# Edits at a nanobody interface with a molybdopterin synthase sulfur carrier subunit

## The target surface and the starting contacts

The target has a single tryptophan, and the starting nanobody sits against it. The protein is the molybdopterin synthase sulfur carrier subunit from an unclassified member of the Euryarchaeota, and the sequence used may be only one domain of it.

Target sequence: MRVTVRLMGPYKRAAGIDGDVALDVREPTLGGVLEALAERFPEAGRKLRRSRGKIDPAVWVVLNDAVLRGATPAHAVKDGDRIAFVPIVGGGLR

Starting nanobody: QVQLQESGGGLVQAGGSLRLSCAASGNISSTDDMGWYRQAPGKEREFVAAILRGNVTIYADSVKGRFTISRDNAKNTVYLQMNSLKPEDTAVYYCASNFGDYWGQGTQVTVSS

Co-folded model of the target and the binder:
């Protein structure tokens, strides 16, 4: 299945992209999206995940313009979904 | 030289309103992802609100329904309208571009009971 992902802030910089990215995803879950991201953009994928494949709690997931509270890798996604990974904790101090 | 300049902070009674402004200059465009953070004395900096490309807005639960982020791209300026202010909203408010690539110096908001 195919989804569109927006990377922001440190994840955008790590991937070296300037726009949304379309991904082919095997498993129809956020975990599958993160795996596809990590395959294409290893550094961005590493920054988005904690150990054991869990989503970094400093990241909010926005699915089709709606914030998902408590998003987990098991959360379902569908073909054509739009996902943004929003870093809610700013970078280091000034 | 890149700069973010916050303004509009001050002292206000509980239940009151303030509007913060963040003027961007240099290479920073208000059409980027822009956000507001705050830090109260003795606490960690916390996320308040962001406006993303495409004008998608997101808010911390503690301010949802009371605060509104917006921007005027002709003025290269981002705003935070703060209504129904509470003493717990007292903090230094910081504007940031691209989730912390650049920070302003902050503007103090103090809400008295």
């Amino acid at each position: 299945m195919r989804v569109t992902v927006r990377l922001m802030g440190p994840y955008k910089r790590a991937a070296g992209i300037d726009g949304d990215v379309a991904l082919d995803v095997r498993e129809p879950t956020l975990g599958g999206v993160l795996e596809a991201l990590a395959e294409r953009f290893p550094e961005a994928g590493r920054k988005l995940r904690r150990s054991r494949g869990k989503i970094d709690p400093a990241v909010w997931v926005v699915l089709n313009d709606a914030v998902l509270r408590g998003a987990t890798p098991a959360h379902a996604v569908k073909d054509g979904d739009r996902i943004a990974f929003v870093p809610i904790v700013g970078g280091g101090l000034r | 030289q890149v700069q973010l300049q916050e303004s509009g902070g001050g002292l206000v009674q509980a239940g009151g309103s303030l509007r913060l402004s963040c003027a961007a200059s240099g290479n920073i465009s208000s059409t980027d992802d822009m956000g507001w953070y705050r830090q109260a004395p003795g606490k960690e900096r916390e996320f308040v609100a962001a406006i993303l490309r495409g004008n998608v807005t997101i808010y911390a639960d503690s301010v949802k329904g009371r605060f509104t982020i917006s921007r005027d791209n002709a003025k290269n300026t981002v705003y935070l309208q703060m209504n129904s202010l509470k003493p717990e909203d007292t903090a230094v408010y910081y504007c940031a571009s691209n989730f912390g690539d650049y920070w302003g110096q902050g503007t103090q908001v103090t809400v008295s009971s």

Residues are numbered sequentially along each chain, not by an antibody scheme. Every structure and every binding outcome described here is calculated, not measured, and whether any of these designs really binds is unknown.

In the starting model, target Trp60 meets the binder's framework residue Phe47, which also touches target Ile88. Around the tryptophan, the target mixes nonpolar residues (Met8, Val67, Val86, Pro87, Leu93) with basic ones (Arg6, Lys12, Arg13, Arg69, Arg94). From the binder's CDR2, Leu52 touches Met8, and Ile58 touches Val67 and Val86. Framework Asp61 forms a salt bridge with target Arg69. Each variant is built on the working design of the moment and compared with it.

## CDR3 and its neighbors near Met8

The first variant joins Arg53→Tyr in CDR2 to Asp101→Tyr in CDR3. Relative to the working design, this pair is predicted to weaken the association with the target, and neither edit is kept. The backbone of Arg53 hydrogen-bonds to target Arg6, while its side chain lies near like-charged Lys12. Asp101 forms a salt bridge with target Arg13. Neither tyrosine is placed reliably, so a plausible but partial reason is that the salt bridge goes with no dependable contact seen in its place.

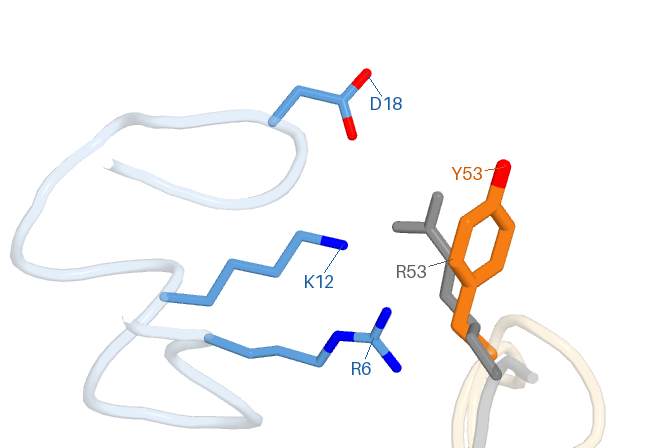
Close-up of Arg53→Tyr near target Arg6 and Lys12, with the old side chain gray, the new one orange and the target's residues blue. Dashes in these pictures mark polar contacts in a single prediction; some don't hold up in repeat predictions, and the text doesn't count them.

Next come two adjacent CDR3 edits, Asn98→Val and Phe99→Pro. Engagement of the target by this variant is predicted to persist essentially unchanged, and the working design stays as it was. Asn98 only grazes target Gly9, whereas Val98 makes light contact with Met8, Val86 and Pro87. Phe99 packs against those same three residues, and Pro99 rests on Gly9 instead. Val98 may offset part of what Phe99 gives up, but the pair cannot show this.

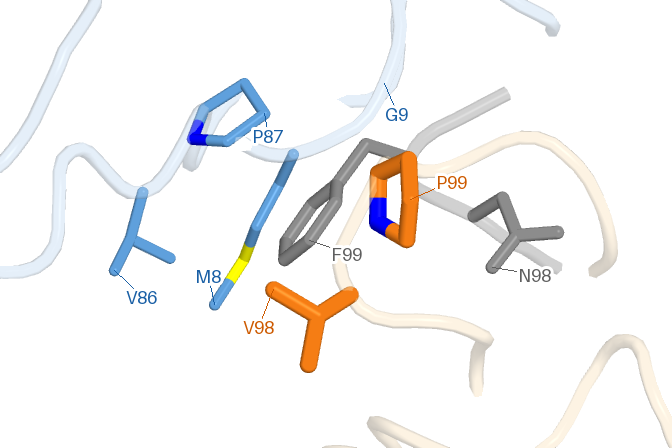
Close-up of Asn98→Val and Phe99→Pro near target Met8, Gly9, Val86 and Pro87.

It is the Asp33→Phe, Asn98→Tyr variant whose binding is assessed now, and that binding is predicted to be weaker than that of the working design, which is retained. Asp33, in CDR1, has only slight contact with target Met8, and Asn98 has little more with Gly9. The model gives no trustworthy position for either new aromatic side chain, so the contacts do not explain the loss.

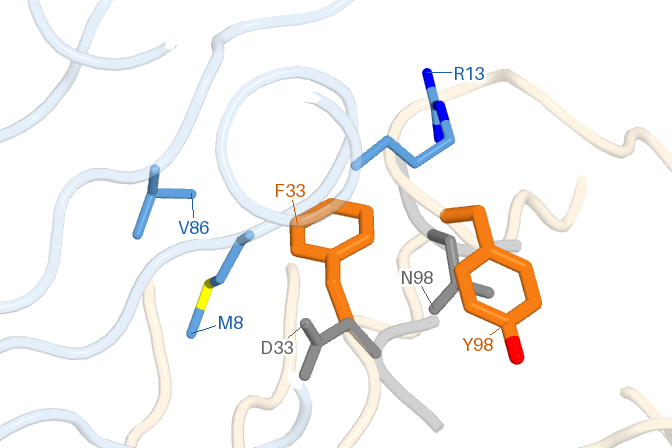
Close-up of Asp33→Phe and Asn98→Tyr near target Met8, Arg13 and Val86.

Phe99→Thr, a single edit in CDR3, was evaluated for its effect on binding to the target, and the predicted call is neutral. The working design does not change. Thr99 keeps the contact with Met8 but loses those with Val86 and Pro87. Elsewhere, the side chain of framework Tyr37 gains a hydrogen bond to the backbone of Pro87, and Asn98 gains a backbone-to-backbone one with Gly9. These new bonds may compensate for the smaller side chain's lost nonpolar contact.

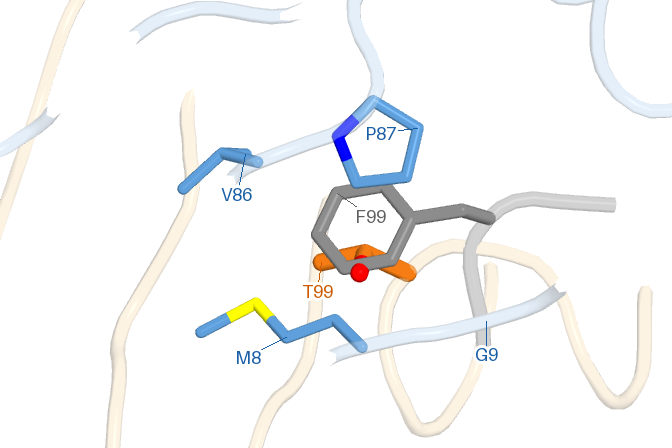
Close-up of Phe99→Thr near target Met8, Gly9, Val86 and Pro87.

## CDR2 and CDR1 around Arg6

Two neighboring CDR2 edits follow, Asn55→Phe and Val56→Pro. In this variant, recognition of the target is predicted to be improved over the working design, and both edits are carried forward. Asn55 has no steady partner, while Phe55 packs against target Arg6, Val62, Arg82, Ile83 and Ala84. Pro56 keeps Val56's contact with Asp65 and adds Val62. The binder also shifts: the backbone of Gly54 now hydrogen-bonds to Arg82, and Phe47 leaves Trp60. Phe55's large nonpolar side chain probably suits Val62, Ile83 and Ala84, though the edits are not separated.

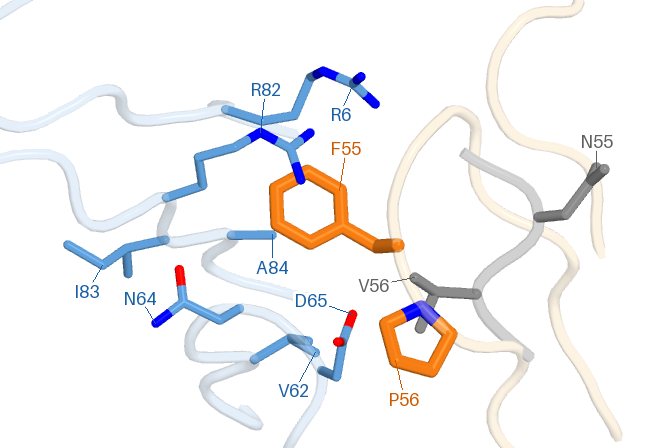
Close-up of Asn55→Phe and Val56→Pro near target Arg6, Val62, Asp65, Arg82 and Ile83, with the old binder laid onto the new pose.

Asp33→Tyr in CDR1 is then combined with Arg53→Gln in CDR2. Carrying both, the complex with the target is predicted to be far less stable than the working design, and the pair is dropped. In the shifted pose, Asp33 forms a salt bridge with target Arg6; Tyr33 instead brushes Val86. Gln53 keeps the backbone hydrogen bond to Arg6 and removes a like charge beside it. Tyr37 gains contacts with Val89 and Phe47 returns to Trp60, but Phe99 loses Val86. Losing the negative charge opposite Arg6 is a likely cost, although two edits changed together.

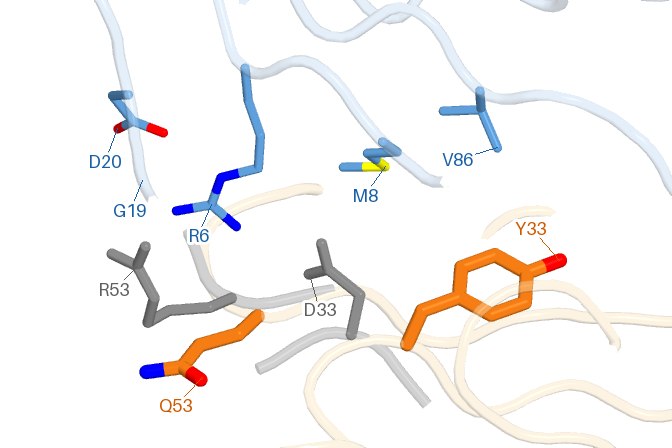
Close-up of Asp33→Tyr and Arg53→Gln near target Arg6, Met8 and Val86.

## From CDR2 to CDR3 across Met8

Relative to the working design, the combination of Leu52→Phe in CDR2 and Asp101→Thr in CDR3 is predicted to weaken the association with the target, and it is set aside. Phe52 keeps Leu52's contact with target Met8 and adds Val86. Asp101 is only lightly in touch with Arg13 in this pose, whereas Thr101 hydrogen-bonds to it. The side chain of Asn98 also gains a hydrogen bond to the backbone of Gly9. Nothing in these contacts accounts for the decline.

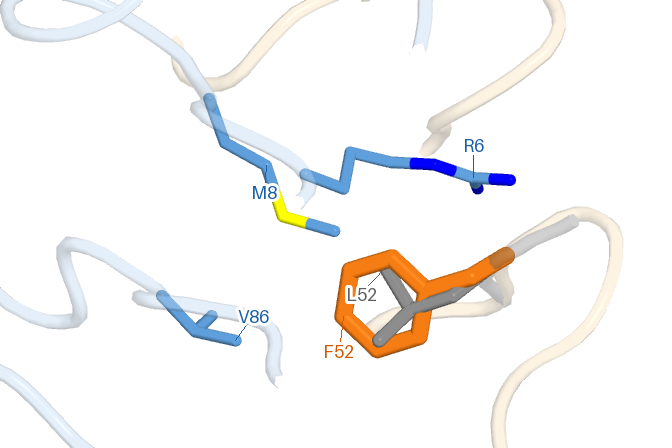
Close-up of Leu52→Phe near target Arg6, Met8 and Val86.

Asn98→Phe is a single edit in CDR3. Engagement of the target by this variant is predicted to intensify, and the edit joins the working design. Asn98 lightly touches target Gly9 and Lys12. Phe98 packs against Met8, Val86 and Pro87, taking over contacts that Phe99 gives up, and forms a backbone-to-backbone hydrogen bond with Gly9. Asp33 also reaches Met8, and Phe47 regains Trp60. A large nonpolar side chain probably suits this patch better than a polar asparagine.

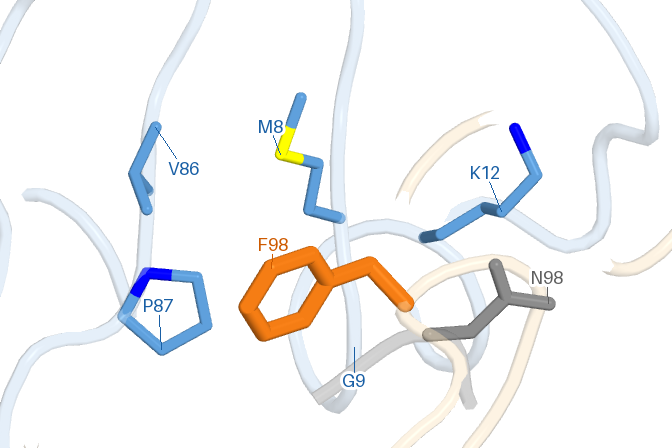
Close-up of Asn98→Phe near target Met8, Gly9, Lys12, Val86 and Pro87.

It is the Phe55→Ala, Phe99→Arg variant, spanning CDR2 and CDR3, whose binding is assessed here, and that binding is predicted to be far weaker than that of the working design. Neither edit is kept. Ala55 replaces all five of Phe55's contacts with none that is steady. Phe99 packs against target Lys12 and Asp18; Arg99 forms a salt bridge with Asp18 but brings a like charge near Lys12. Pro56 loses Val62, and both Ile58 and Phe98 lose Val86. Alanine is probably too small to fill Phe55's role, though the pair leaves the shares unsettled.

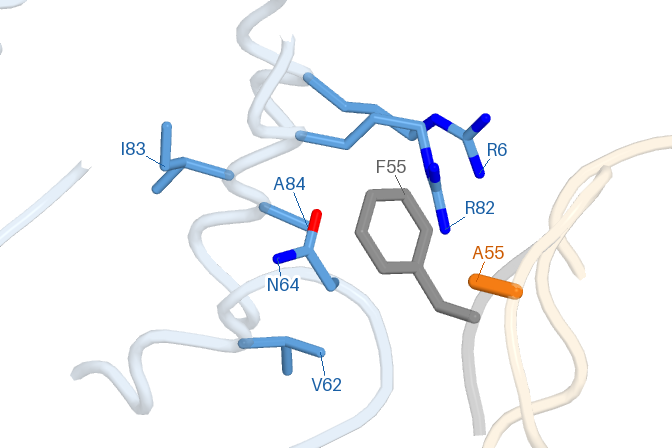
Close-up of Phe55→Ala near target Arg6, Val62, Arg82, Ile83 and Ala84.

Asp33→Thr, alone in CDR1, was evaluated for its effect on binding to the target, and the predicted call is strongly unfavorable. Asp33 stays. It forms a salt bridge with target Arg6 and packs against both Arg6 and Met8, whereas Thr33 retains only Met8. Phe98 also loses its contacts with Met8 and Pro87. The likely reason is charge: uncharged threonine cannot form the salt bridge with Arg6.

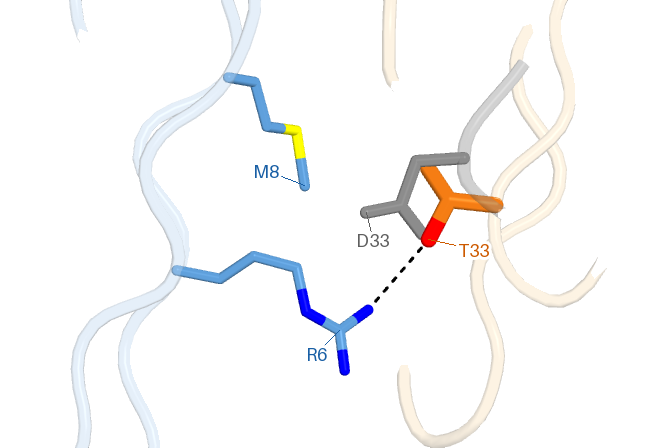
Close-up of Asp33→Thr near target Arg6 and Met8.

## The far end of CDR3 and the CDR2 contacts

Phe99→Leu and Asp101→Ile are both in CDR3. In this variant, recognition of the target is predicted to be improved over the working design, and both edits are carried forward. Leu99 only lightly touches target Lys12, where Phe99 packed against Lys12 and Asp18. Asp101's salt bridge with Arg13 disappears, but Ile101 packs against Pro10, Arg13, Leu93 and Arg94. This broader nonpolar contact may outweigh the lost charge pair, although the two edits are not tested apart.

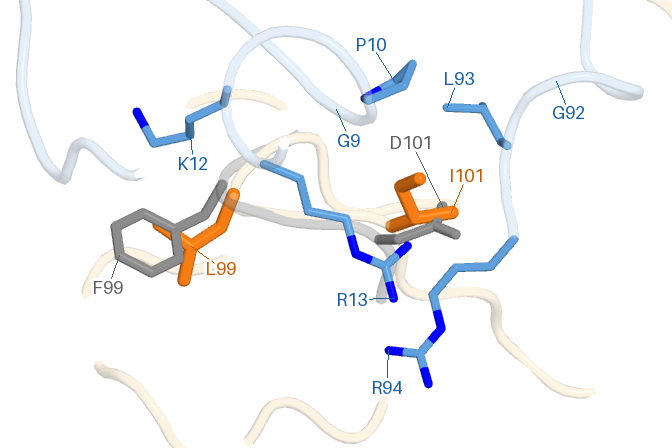
Close-up of Phe99→Leu and Asp101→Ile near target Pro10, Lys12, Arg13, Leu93 and Arg94.

A single edit, Ile101→Leu, revisits that CDR3 position. Carrying it, the complex with the target is predicted to be less stable than the working design, so Ile101 remains. Leu101 holds on to target Pro10 but loses Arg13, Leu93 and Arg94, and Tyr37 loses Leu93 as well. Small gains appear at Asp33, Arg45 and Leu99. The two side chains match in size and polarity, so the lost contacts are the best available clue.

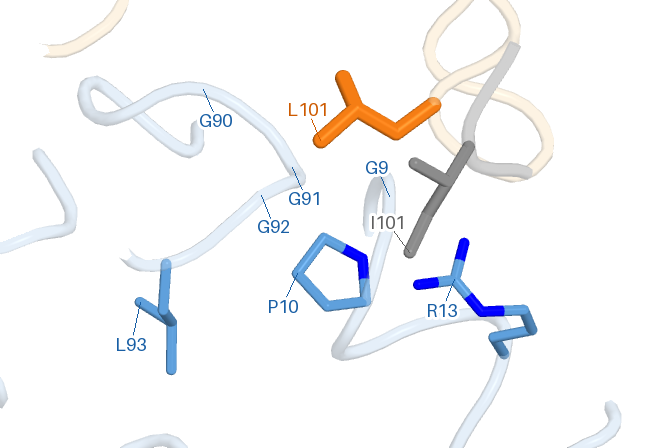
Close-up of Ile101→Leu near target Pro10, Arg13 and Leu93.

Relative to the working design, Gly54→Asp in CDR2 is predicted to leave the association with the target essentially unaltered, and Gly54 is retained. Asp54 keeps the backbone hydrogen bond to target Arg82. Arg53 additionally packs against Arg6, and Leu99 against Lys12. Because the bond at position 54 comes from the backbone, a changed side chain may matter little.

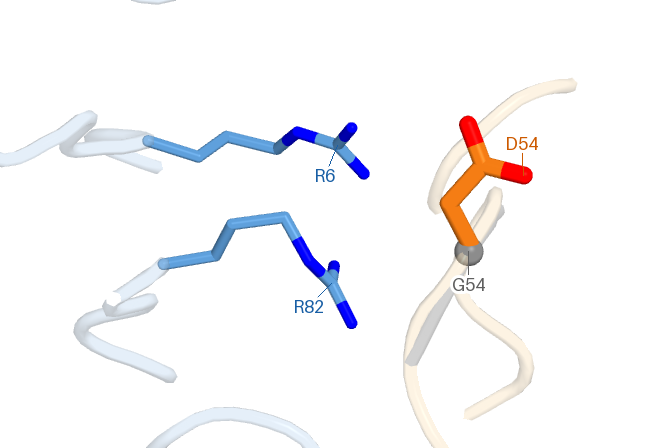
Close-up of Gly54→Asp near target Arg6 and Arg82.

Next to it in CDR2, Pro56→Asn is made alone. Engagement of the target by this variant is predicted to wane sharply, and Pro56 stays. Asn56 keeps target Asp65 but loses Val62. Phe55 loses Ile83, while Ile58 and Phe98 both lose Val86. New backbone-to-backbone hydrogen bonds from Arg45 to Gly90 and from Phe47 to Ile88 evidently do not compensate. Polar asparagine is probably a poorer match for Val62.

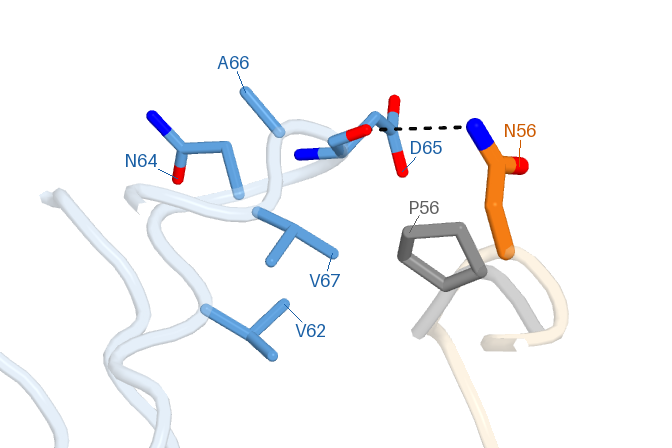
Close-up of Pro56→Asn near target Val62, Asp65 and Val67.

It is the Ile58→Ser, Phe98→Val variant, joining CDR2 to CDR3, whose binding is assessed here, and that binding is predicted to be far weaker than that of the working design, which is unchanged. Ile58 packs against target Trp60, Val67 and Val86; Phe98 covers Met8, Val86 and Pro87. Neither replacement is placed reliably. Both are smaller, and serine is polar, so lost nonpolar contact is a reasonable inference, with the shares unknown.

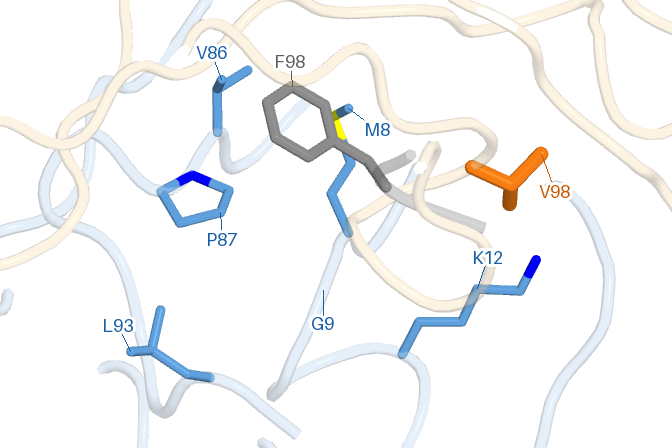
Close-up of Phe98→Val near target Met8, Gly9, Val86 and Pro87.

Phe55→Asn in CDR2 and Leu99→Tyr in CDR3 were evaluated together for their effect on binding to the target, and the predicted call is strongly unfavorable. The working design stands. Phe55 packs against target Arg6, Val62, Arg82, Ile83 and Ala84, while Leu99 barely reaches Lys12. The model settles neither Asn55 nor Tyr99. Polar asparagine is a likely poor substitute for Phe55, but Tyr99 may contribute.

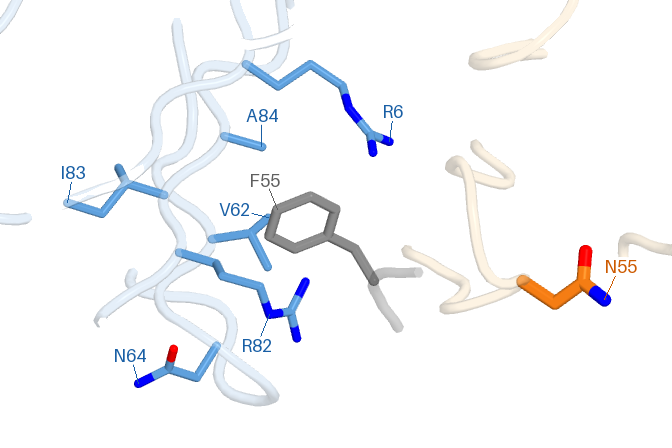
Close-up of Phe55→Asn near target Arg6, Val62, Arg82, Ile83 and Ala84, with the variant laid onto the earlier design's pose.

## The assembled interface

The overall best is the design completed by Phe99→Leu and Asp101→Ile, which also carries Asn55→Phe, Val56→Pro and Asn98→Phe. It is predicted to bind far better than the starting nanobody, and its modelled interface is confident.

Final design: QVQLQESGGGLVQAGGSLRLSCAASGNISSTDDMGWYRQAPGKEREFVAAILRGFPTIYADSVKGRFTISRDNAKNTVYLQMNSLKPEDTAVYYCASFLGIYWGQGTQVTVSS

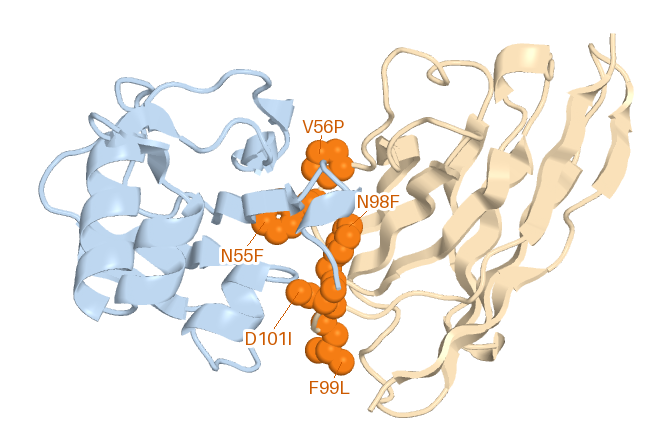
The whole final complex, with the target pale blue, the binder pale orange and the side chains that differ from the start shown as orange spheres.

## What this target wants from a binder

The predictions favor nonpolar side chains over the target's nonpolar patches, with a negative charge kept for Arg6. At position 98, phenylalanine over Met8, Val86 and Pro87 has the clearest support, since it helped as a lone edit. At position 55, a large aromatic suits Val62, Ile83 and Ala84; alanine and asparagine both accompanied large losses, though always beside another edit. Proline at 56 is clearly preferred to asparagine, but its advantage over valine was never isolated.

Asp33 is worth keeping once it pairs with Arg6, as replacing it with threonine alone was costly. At position 101, isoleucine is favored over leucine, while its gain over aspartate came together with a change at 99. Position 99 itself looks permissive: threonine was neutral there, and leucine fits the best design. Position 54 accepts glycine or aspartate.

Ile58, which contacts Trp60, Val67 and Val86, is best left nonpolar, although serine was tried only in a pair. Leu52 and Arg53 are also prudent to keep, with the same doubt. Framework Phe47, against Trp60 and Ile88, and Asp61, paired with Arg69, were never varied, so their value is inferred from contacts alone. What to avoid is a small or polar side chain at 55 or 98, and the loss of the negative charge facing Arg6.